Researcher: The target is ribosomal protein L11 methyltransferase from Alphaproteobacteria, possibly just one domain. Its site comprises an exposed strand, the following loop and a neighbouring acidic helix.

Target sequence: MQFQFNSNSSVMGTENVAERIEEMVRQKLARYEERLTRVEVHVADENGSKHGADDKHCTIEARPRGGKPIGVTEKAAKVDDAARKAANTLAQRLERHFGKGEKHRHEPRPDKVL

Starting 79-residue minibinder: GPRWYRVVLILDNPDIEDLNRALSLAQGAYPFRAYVFNVGGRATAYLKFDARGLSPAEIERRARRIAEEVVREYRRLTA

The predicted pose of the binder on its target:
Amino acid sequence: MQFQFNSNSSVMGTENVAERIEEMVRQKLARYEERLTRVEVHVADENGSKHGADDKHCTIEARPRGGKPIGVTEKAAKVDDAARKAANTLAQRLERHFGKGEKHRHEPRPDKVL
Amino acid sequence: GPRWYRVVLILDNPDIEDLNRALSLAQGAYPFRAYVFNVGGRATAYLKFDARGLSPAEIERRARRIAEEVVREYRRLTA
């Protein structure tokens, strides 16, 4: 699984920040690592608002083997929080994406009908 | 864990989409991680690889090959 990190801000753009985010993303997506060729993380600061709004954006894109990218964007006051939210949402979408190609697994047995 | 060695590329006013594409193509040839900081029309790209088990000469050679591959792919895409 290839990894890229991109930042447009020196305020949140340090190597230590990128390393911390990469490790968190790899941990949350670990169960999908063999089915992904690439993950890209893009962080952005939305003009550094004076009012301290949720102005840090994190987009995470994952590329399934032989498939199109699946991307998520989240916002928060801190870049680590935006990245954590994005990784959680992306993990949920990947679970649904990979579940679509599977045999019908959730057919109820007759004794479990409600 | 890994013993990271870092190569630093600095590009003035690059096409960021082409730079990201060049990094992706170079990562297909060599294992490394890429961190790109694009601020004020200058992009700093940190190209990191695991140097465990490499001699100083092997580290330098690998660093040069990675940097050359990224630059080669970027120039080809922007031509």
């Amino acid at each position: 699984m290839q990894f890229q990190f991109n930042s447009n801000s020196s305020v949140m753009g340090t190597e230590n920040v990128a390393e911390r985010i990469e490790e968190m993303v790899r941990q949350k997506l670990a169960r999908y690592e063999e089915r992904l060729t690439r993950v890209e993380v893009h962080v952005a600061d939305e003009n550094g608002s004076k009012h301290g709004a949720d102005d840090k954006h994190c987009t995470i894109e994952a590329r399934p083997r032989g498939g199109k990218p699946i991307g998520v964007t989240e916002k928060a006051a801190k870049v680590d929080d935006a990245a954590r939210k994005a990784a959680n949402t992306l993990a949920q979408r990947l679970e649904r994406h990979f579940g679509k190609g599977e045999k019908h697994r959730h057919e109820p047995r007759p004794d479990k009908v409600l | 864990g890994p013993r990271w060695y870092r190569v630093v590329l600095i590009l003035d006013n690059p096409d960021i989409e082409d730079l990201n594409r060049a990094l992706s193509l170079a990562q297909g040839a060599y294992p490394f991680r890429a961190y790109v900081f694009n601020v004020g029309g200058r992009a700093t790209a940190y190209l990191k690889f695991d140097a465990r088990g490499l001699s100083p000469a092997e580290i330098e050679r690998r660093a040069r090959r990675i940097a050359e591959e990224v630059v080669r792919e970027y120039r080809r895409l922007t031509a």

Modeller: All structures and outcomes here are computed, with no experiment behind them. The binder's second strand pairs with the backbone of target Phe3, Phe5 and Ser7, with the binder's first helix alongside.

Researcher: In that helix, binder Gln27 hydrogen-bonds to target Gln2, Phe3 and Arg38. Is binding lower or higher after mutating glutamine 27 to asparagine?

Modeller: Higher, by prediction, and this becomes the working design, the baseline for comparison. Asparagine keeps only target Gln2, suggesting that glutamine's other bonds bring no net benefit.

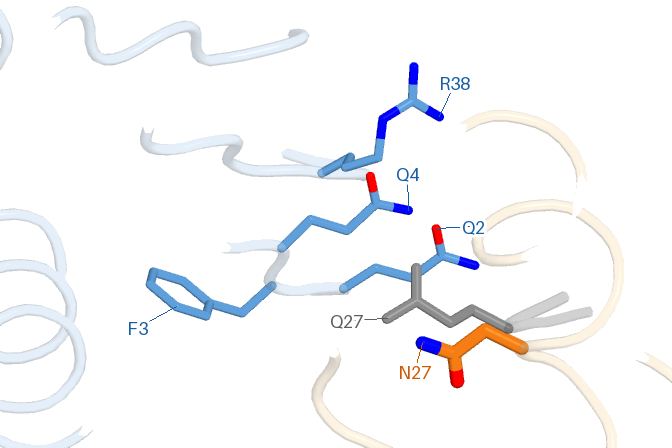
Glutamine 27 (gray) to asparagine (orange), with target Gln2, Phe3, Gln4 and Arg38 in blue. Here and below, any dashes link polar atoms that lie close in one sampled model; some don't hold up in repeat predictions, and the text doesn't count them.

Researcher: Binder Arg3, in a loop, has no lasting target contact. Judge the arginine 3 to proline mutant: does binding drop?

Modeller: Yes, predicted binding drops. Proline also stays clear of the target, so contacts don't explain it.

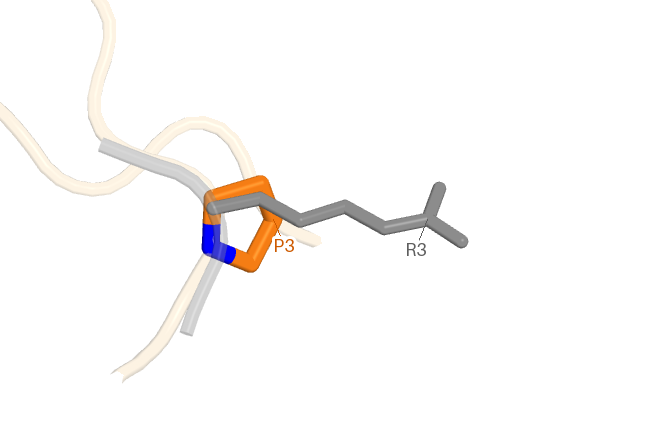
Arginine 3 to proline, with no target residue nearby.

Researcher: Tyr46, on the binder's third strand, rests against target Glu15. Is binding impaired by tyrosine 46 to glutamate?

Modeller: Yes, impaired in the model. The new carboxylate probably repels target Glu15, which also loses its packing with binder Arg6 and Tyr35.

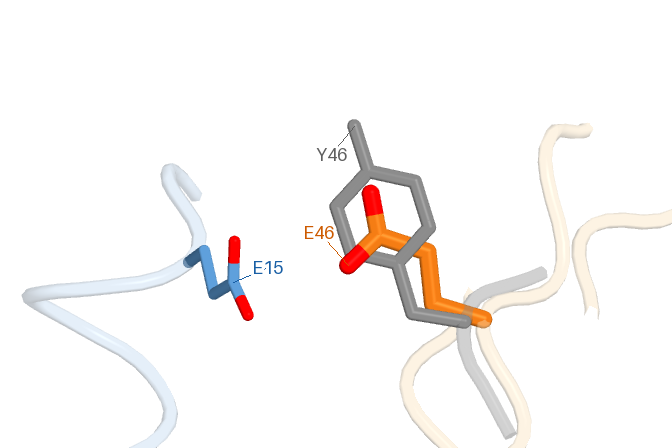
Tyrosine 46 to glutamate, beside target Glu15.

Researcher: Ser24, in the binder's first helix, hydrogen-bonds to target Gln2 and Arg38. Is binding lower or higher after serine 24 to alanine?

Modeller: Neither; it's predicted to be essentially the same, so serine stays. Alanine retains the backbone bond to target Gln2 and packing against Arg38, so the hydroxyl seems dispensable.

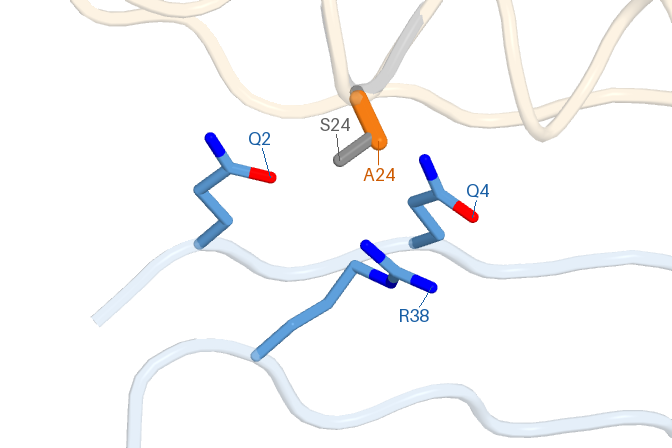
Serine 24 to alanine, with target Gln2, Gln4 and Arg38.

Researcher: Judge aspartate 15 to arginine, asparagine 27 to methionine, valine 39 to glutamate and glutamate 73 to arginine together. Binder Asn27 touches target Gln2, Val39 touches target Ser9 and Ser10, and the others lie outside the interface. Does binding drop?

Modeller: No, predicted binding climbs, and all four enter the working design. Methionine lies against target Gln2, while binder Glu39 hydrogen-bonds to target Ser10's backbone and side chain. Both plausibly help, though the mutations are tested only jointly here.

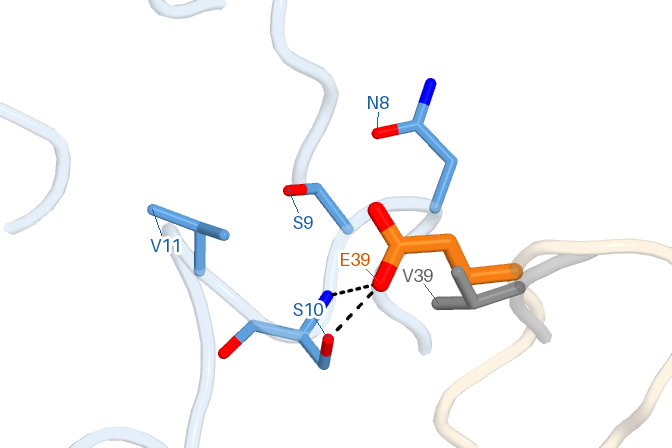
Valine 39 to glutamate, with target Asn8, Ser9, Ser10 and Val11.

Researcher: Binder Met27 meets target Gln2, Val36 pairs with target Phe5 and Ser7, Lys48 salt-bridges target Glu15 and Glu19, and Ala57 makes no contact. Is binding impaired by methionine 27 to arginine, valine 36 to isoleucine, lysine 48 to arginine and alanine 57 to glutamate?

Modeller: Yes, severely, by prediction. The pairing and salt bridges survive, but binder Arg27 approaches target Arg38. Repulsion is one possible cause.

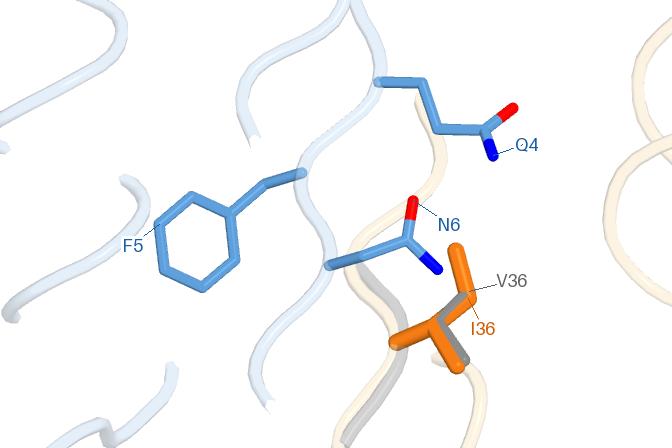
Valine 36 to isoleucine, with target Gln4, Phe5 and Asn6.

Researcher: Tyr35, on the binder's pairing strand, nestles among target Phe3, Phe5, Glu15, Ala18 and Glu19 and hydrogen-bonds to Glu22. Is binding lower or higher after tyrosine 35 to tryptophan?

Modeller: Much lower, as computed. The hydrogen bond persists, but contact with target Phe3 goes, as does binder Lys48's bridge to target Glu15. The larger ring probably fits poorly between strand and helix.

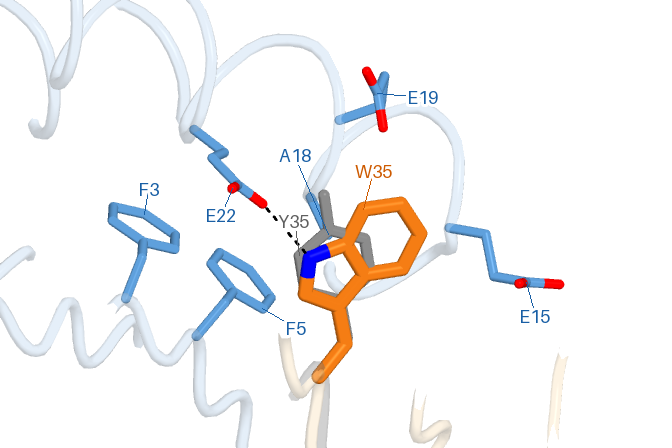
Tyrosine 35 to tryptophan, among target Phe3, Phe5, Glu15, Ala18, Glu19 and Glu22.

Researcher: Judge arginine 6 to proline, valine 36 to isoleucine, asparagine 38 to histidine and glutamate 39 to alanine. Binder Arg6 salt-bridges target Glu15, Val36 and Asn38 pair with the target strand, and Glu39 holds target Ser10. Does binding drop?

Modeller: Yes, modelled binding drops. Pairing persists, but that salt bridge and the bonds to target Ser10 vanish. Either loss could matter, and proline may distort the binder's first strand.

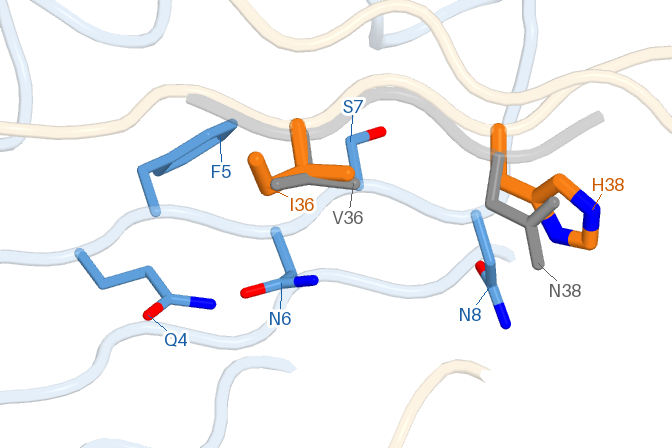
Valine 36 to isoleucine and asparagine 38 to histidine, along target Gln4 through Asn8.

Researcher: Is binding impaired by arginine 15 to aspartate, methionine 27 to glutamine and glutamate 39 to valine? Binder Arg15 sits in a loop off the interface, while the others touch target Gln2, Ser9 and Ser10.

Modeller: Yes, the predicted loss is large. Glutamine bonds to target Phe3's backbone, but valine's side chain cannot hydrogen-bond to target Ser10, which may account for part of it.

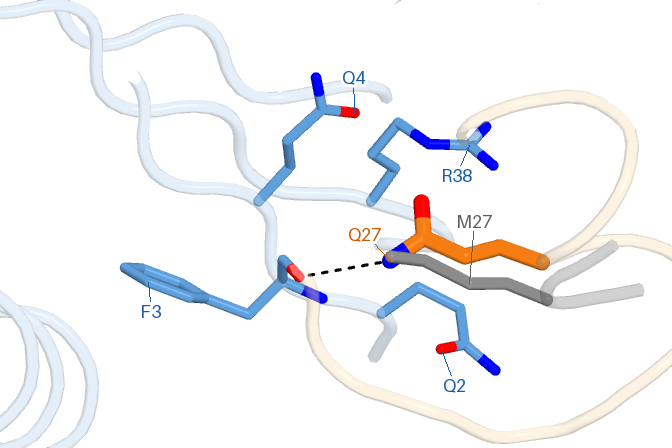
Methionine 27 to glutamine, with target Gln2, Phe3, Gln4 and Arg38.

Researcher: Binder Ala34 pairs with target Phe3 and Phe5. Is binding lower or higher after alanine 34 to proline, with methionine 27 to glutamine beside target Gln2 and glutamate 39 to proline beside target Ser10?

Modeller: Lower, in the prediction. Proline lacks an amide hydrogen, and position 34 loses its bond to target Phe3. The bonds to target Ser10 go too, so both ends of the strand may loosen.

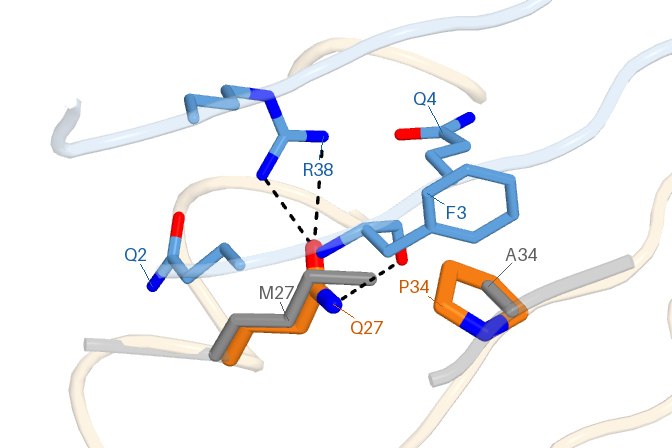
Methionine 27 to glutamine and alanine 34 to proline, with target Gln2, Phe3, Gln4 and Arg38.

Researcher: Is binding impaired by methionine 27 to glutamine alone, at its contact with target Gln2?

Modeller: Yes, predicted binding is impaired, despite added hydrogen bonds to target Gln2, Phe3 and Arg38. Perhaps they fail to repay the cost of stripping water from the polar groups.

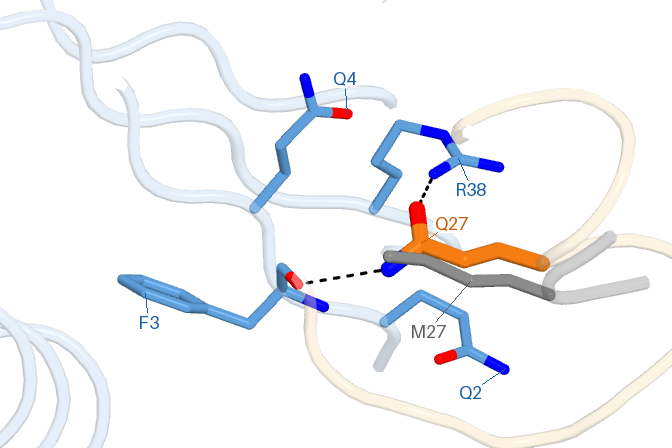
Methionine 27 to glutamine, near target Gln2, Phe3, Gln4 and Arg38.

Researcher: Judge asparagine 20 to aspartate, methionine 27 to phenylalanine, glutamate 39 to phenylalanine and lysine 48 to leucine. In order, the old residues meet target Gln4 and Asn6; Gln2; Ser9 and Ser10; and Glu15 and Glu19. Does binding drop?

Modeller: Yes, computed binding drops. Aspartate keeps its hydrogen bonds but sits near target Glu40, leucine forfeits the salt bridges, and the bonds to target Ser10 disappear. Any of these could contribute.

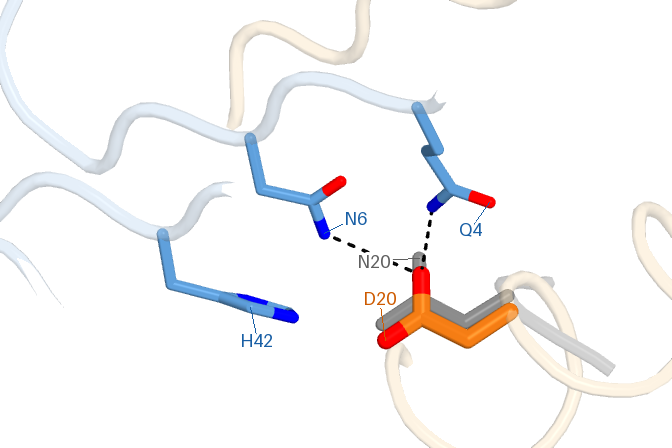
Asparagine 20 to aspartate, with target Gln4, Asn6 and His42.

Researcher: Phe37, on the binder's pairing strand, presses against target Phe5, Ser7, Gly13, Thr14 and Glu15. Is binding lower or higher after phenylalanine 37 to histidine?

Modeller: Far lower, by prediction. Histidine hydrogen-bonds to target Ser7 and Thr14, but both it and binder Tyr35 lose touch with target Phe5. A smaller, polar ring apparently cannot sustain this hydrophobic cluster.

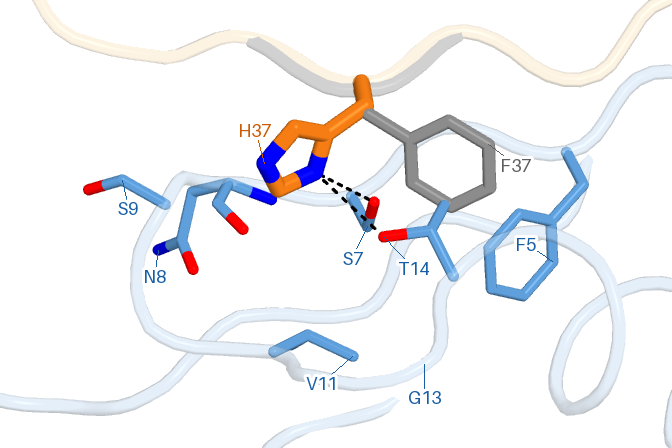
Phenylalanine 37 to histidine, with target Phe5, Ser7, Ser9, Gly13 and Thr14.

Researcher: Judge phenylalanine 37 to tyrosine, in the same pocket: does binding drop?

Modeller: Yes, modelled binding drops, though less than with histidine. Tyrosine keeps most contacts and bonds to target Gly13's backbone, but binder Tyr35 comes away from target Glu15 and Glu19. Accommodating the hydroxyl may disturb its neighbours.

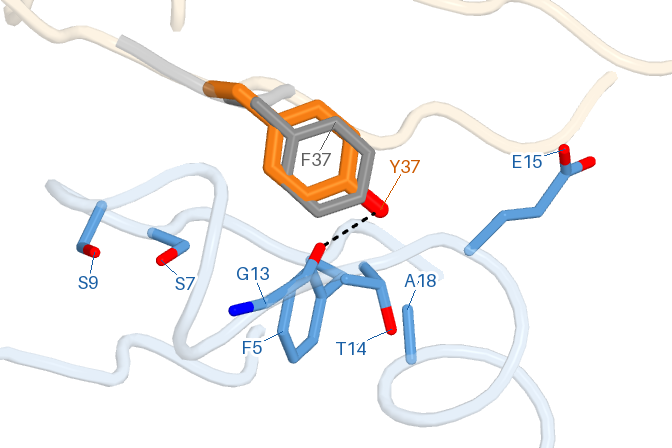
Phenylalanine 37 to tyrosine, with target Phe5, Ser7, Gly13, Thr14 and Glu15.

Researcher: Binder Ser24 now makes just a backbone bond to target Gln2, while Ala45 in the third strand and Arg65 in the second helix have no steady target partner. Is binding impaired by serine 24 to alanine, alanine 45 to isoleucine and arginine 65 to glutamate?

Modeller: Not at all; it's predicted to be enhanced, and the working design takes all three. Binder Ala24 leans on target Arg38, and binder Val36 on target Asn6. Alanine alone is neutral in the earlier mutant, so the other mutations may help indirectly, perhaps through the fold.

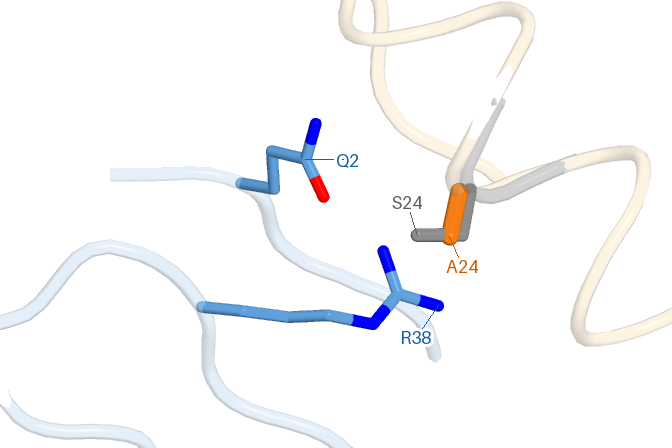
Serine 24 to alanine, with target Gln2 and Arg38.

Researcher: Ala57, in the binder's second helix, lies off the interface. Is binding lower or higher after alanine 57 to glutamate?

Modeller: Neither; the prediction is essentially unchanged, presumably because glutamate doesn't engage the target either. Alanine stays.

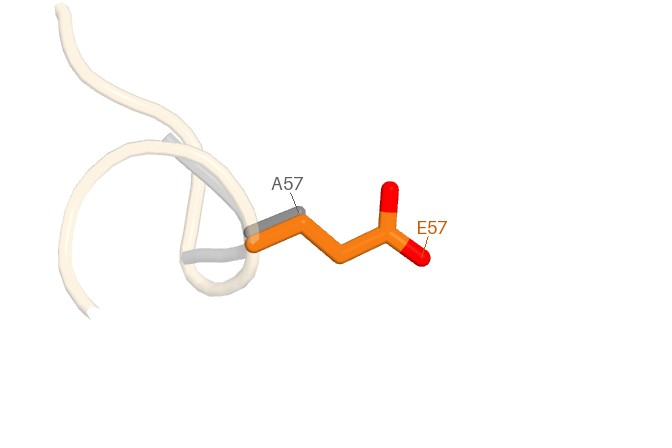
Alanine 57 to glutamate, with no target residue nearby.

Researcher: Leu23, in the binder's first helix, rests on target Gln4. Judge the leucine 23 to threonine mutant: does binding drop?

Modeller: Yes, it drops sharply in the model. Threonine still touches target Gln4, though binder Phe37 loses target Ser7. That explains little; a smaller, beta-branched residue may weaken the helix or its packing.

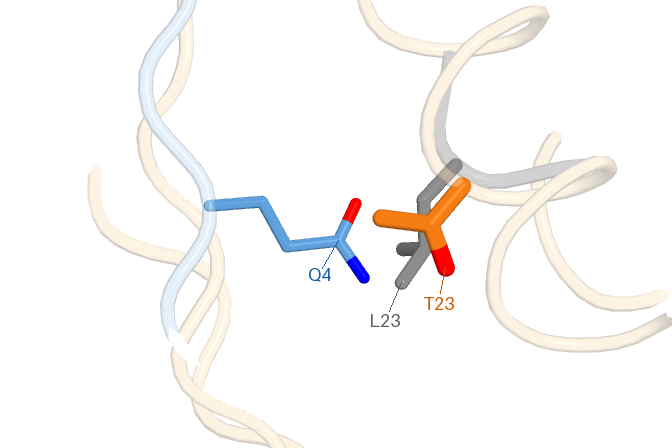
Leucine 23 to threonine, beside target Gln4.

Researcher: Binder Arg6 lies against target Glu15 and salt-bridges it. Is binding impaired by arginine 6 to lysine?

Modeller: No, predicted binding is preserved. Lysine keeps the bridge without the packing, suggesting that charge is what counts. The working design retains arginine.

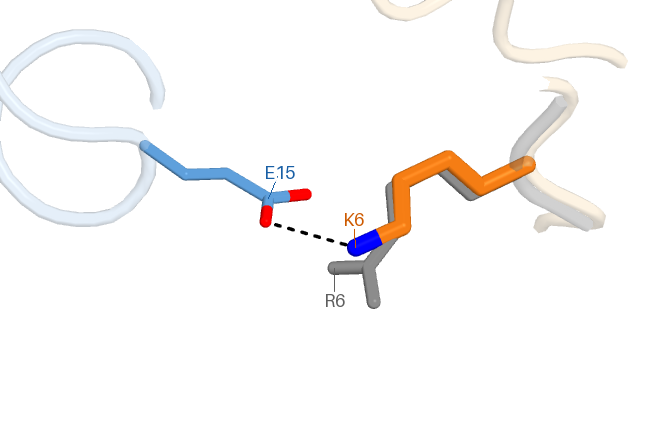
Arginine 6 to lysine, beside target Glu15.

Researcher: Binder Pro2 and Ile10 have no steady target contact, Ile16 grazes target Asn6, and Met27 meets target Gln2. Is binding lower or higher after proline 2 to arginine, isoleucine 10 to threonine, isoleucine 16 to leucine and methionine 27 to glutamine?

Modeller: Much lower, as predicted. Glutamine again bonds to target Phe3 and Arg38, while binder Ala24 loses its bond to target Gln2. Glutamine is unfavourable alone, and the other mutations may add strain to the fold.

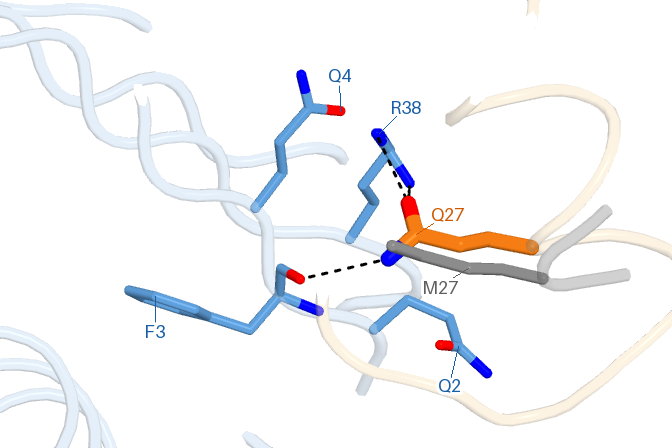
Methionine 27 to glutamine, alongside target Gln2, Phe3, Gln4 and Arg38.

Researcher: Which design is best overall?

Modeller: The working design, carrying Arg15, Ala24, Met27, Glu39, Ile45, Glu65 and Arg73. It is predicted to bind far better than the start, with a confidently modelled interface.

Final sequence: GPRWYRVVLILDNPRIEDLNRALALAMGAYPFRAYVFNEGGRATIYLKFDARGLSPAEIERRAREIAEEVVRRYRRLTA

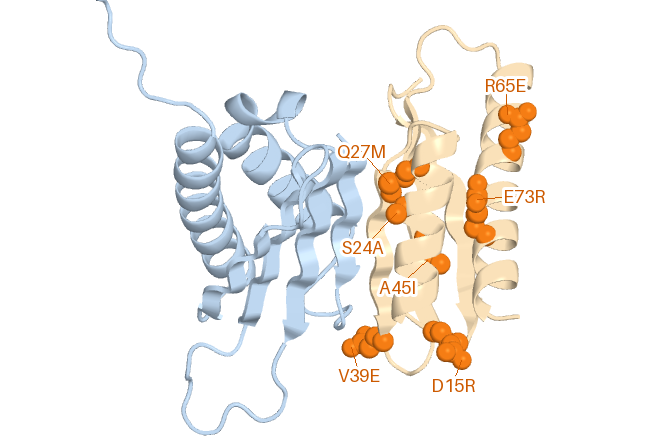
The final complex, with the target pale blue, the binder pale orange and side chains that differ from the start as orange spheres.

Researcher: What does this target want from a binder?

Modeller: The predictions favour a strand whose positions 34, 36 and 38 pair with target Phe3, Phe5 and Ser7, with binder Tyr35 and Phe37 gathered around target Phe5. Even the related rings tried there fare worse.

Facing target Glu15 and Glu19, they favour positive charge: arginine or lysine at binder position 6, and probably Lys48, with Tyr46 alongside. In the binder's first helix they prefer leucine to threonine at 23, and methionine or asparagine to glutamine at 27. Binder Glu39 appears to suit target Ser10, though that rests on combined mutations.

They argue against acid near target Glu15 and, less certainly, against positive charge near target Arg38 or proline in the binder's strands. Extra hydrogen bonds are no guarantee of better predicted binding, especially when they come at the expense of hydrophobic packing.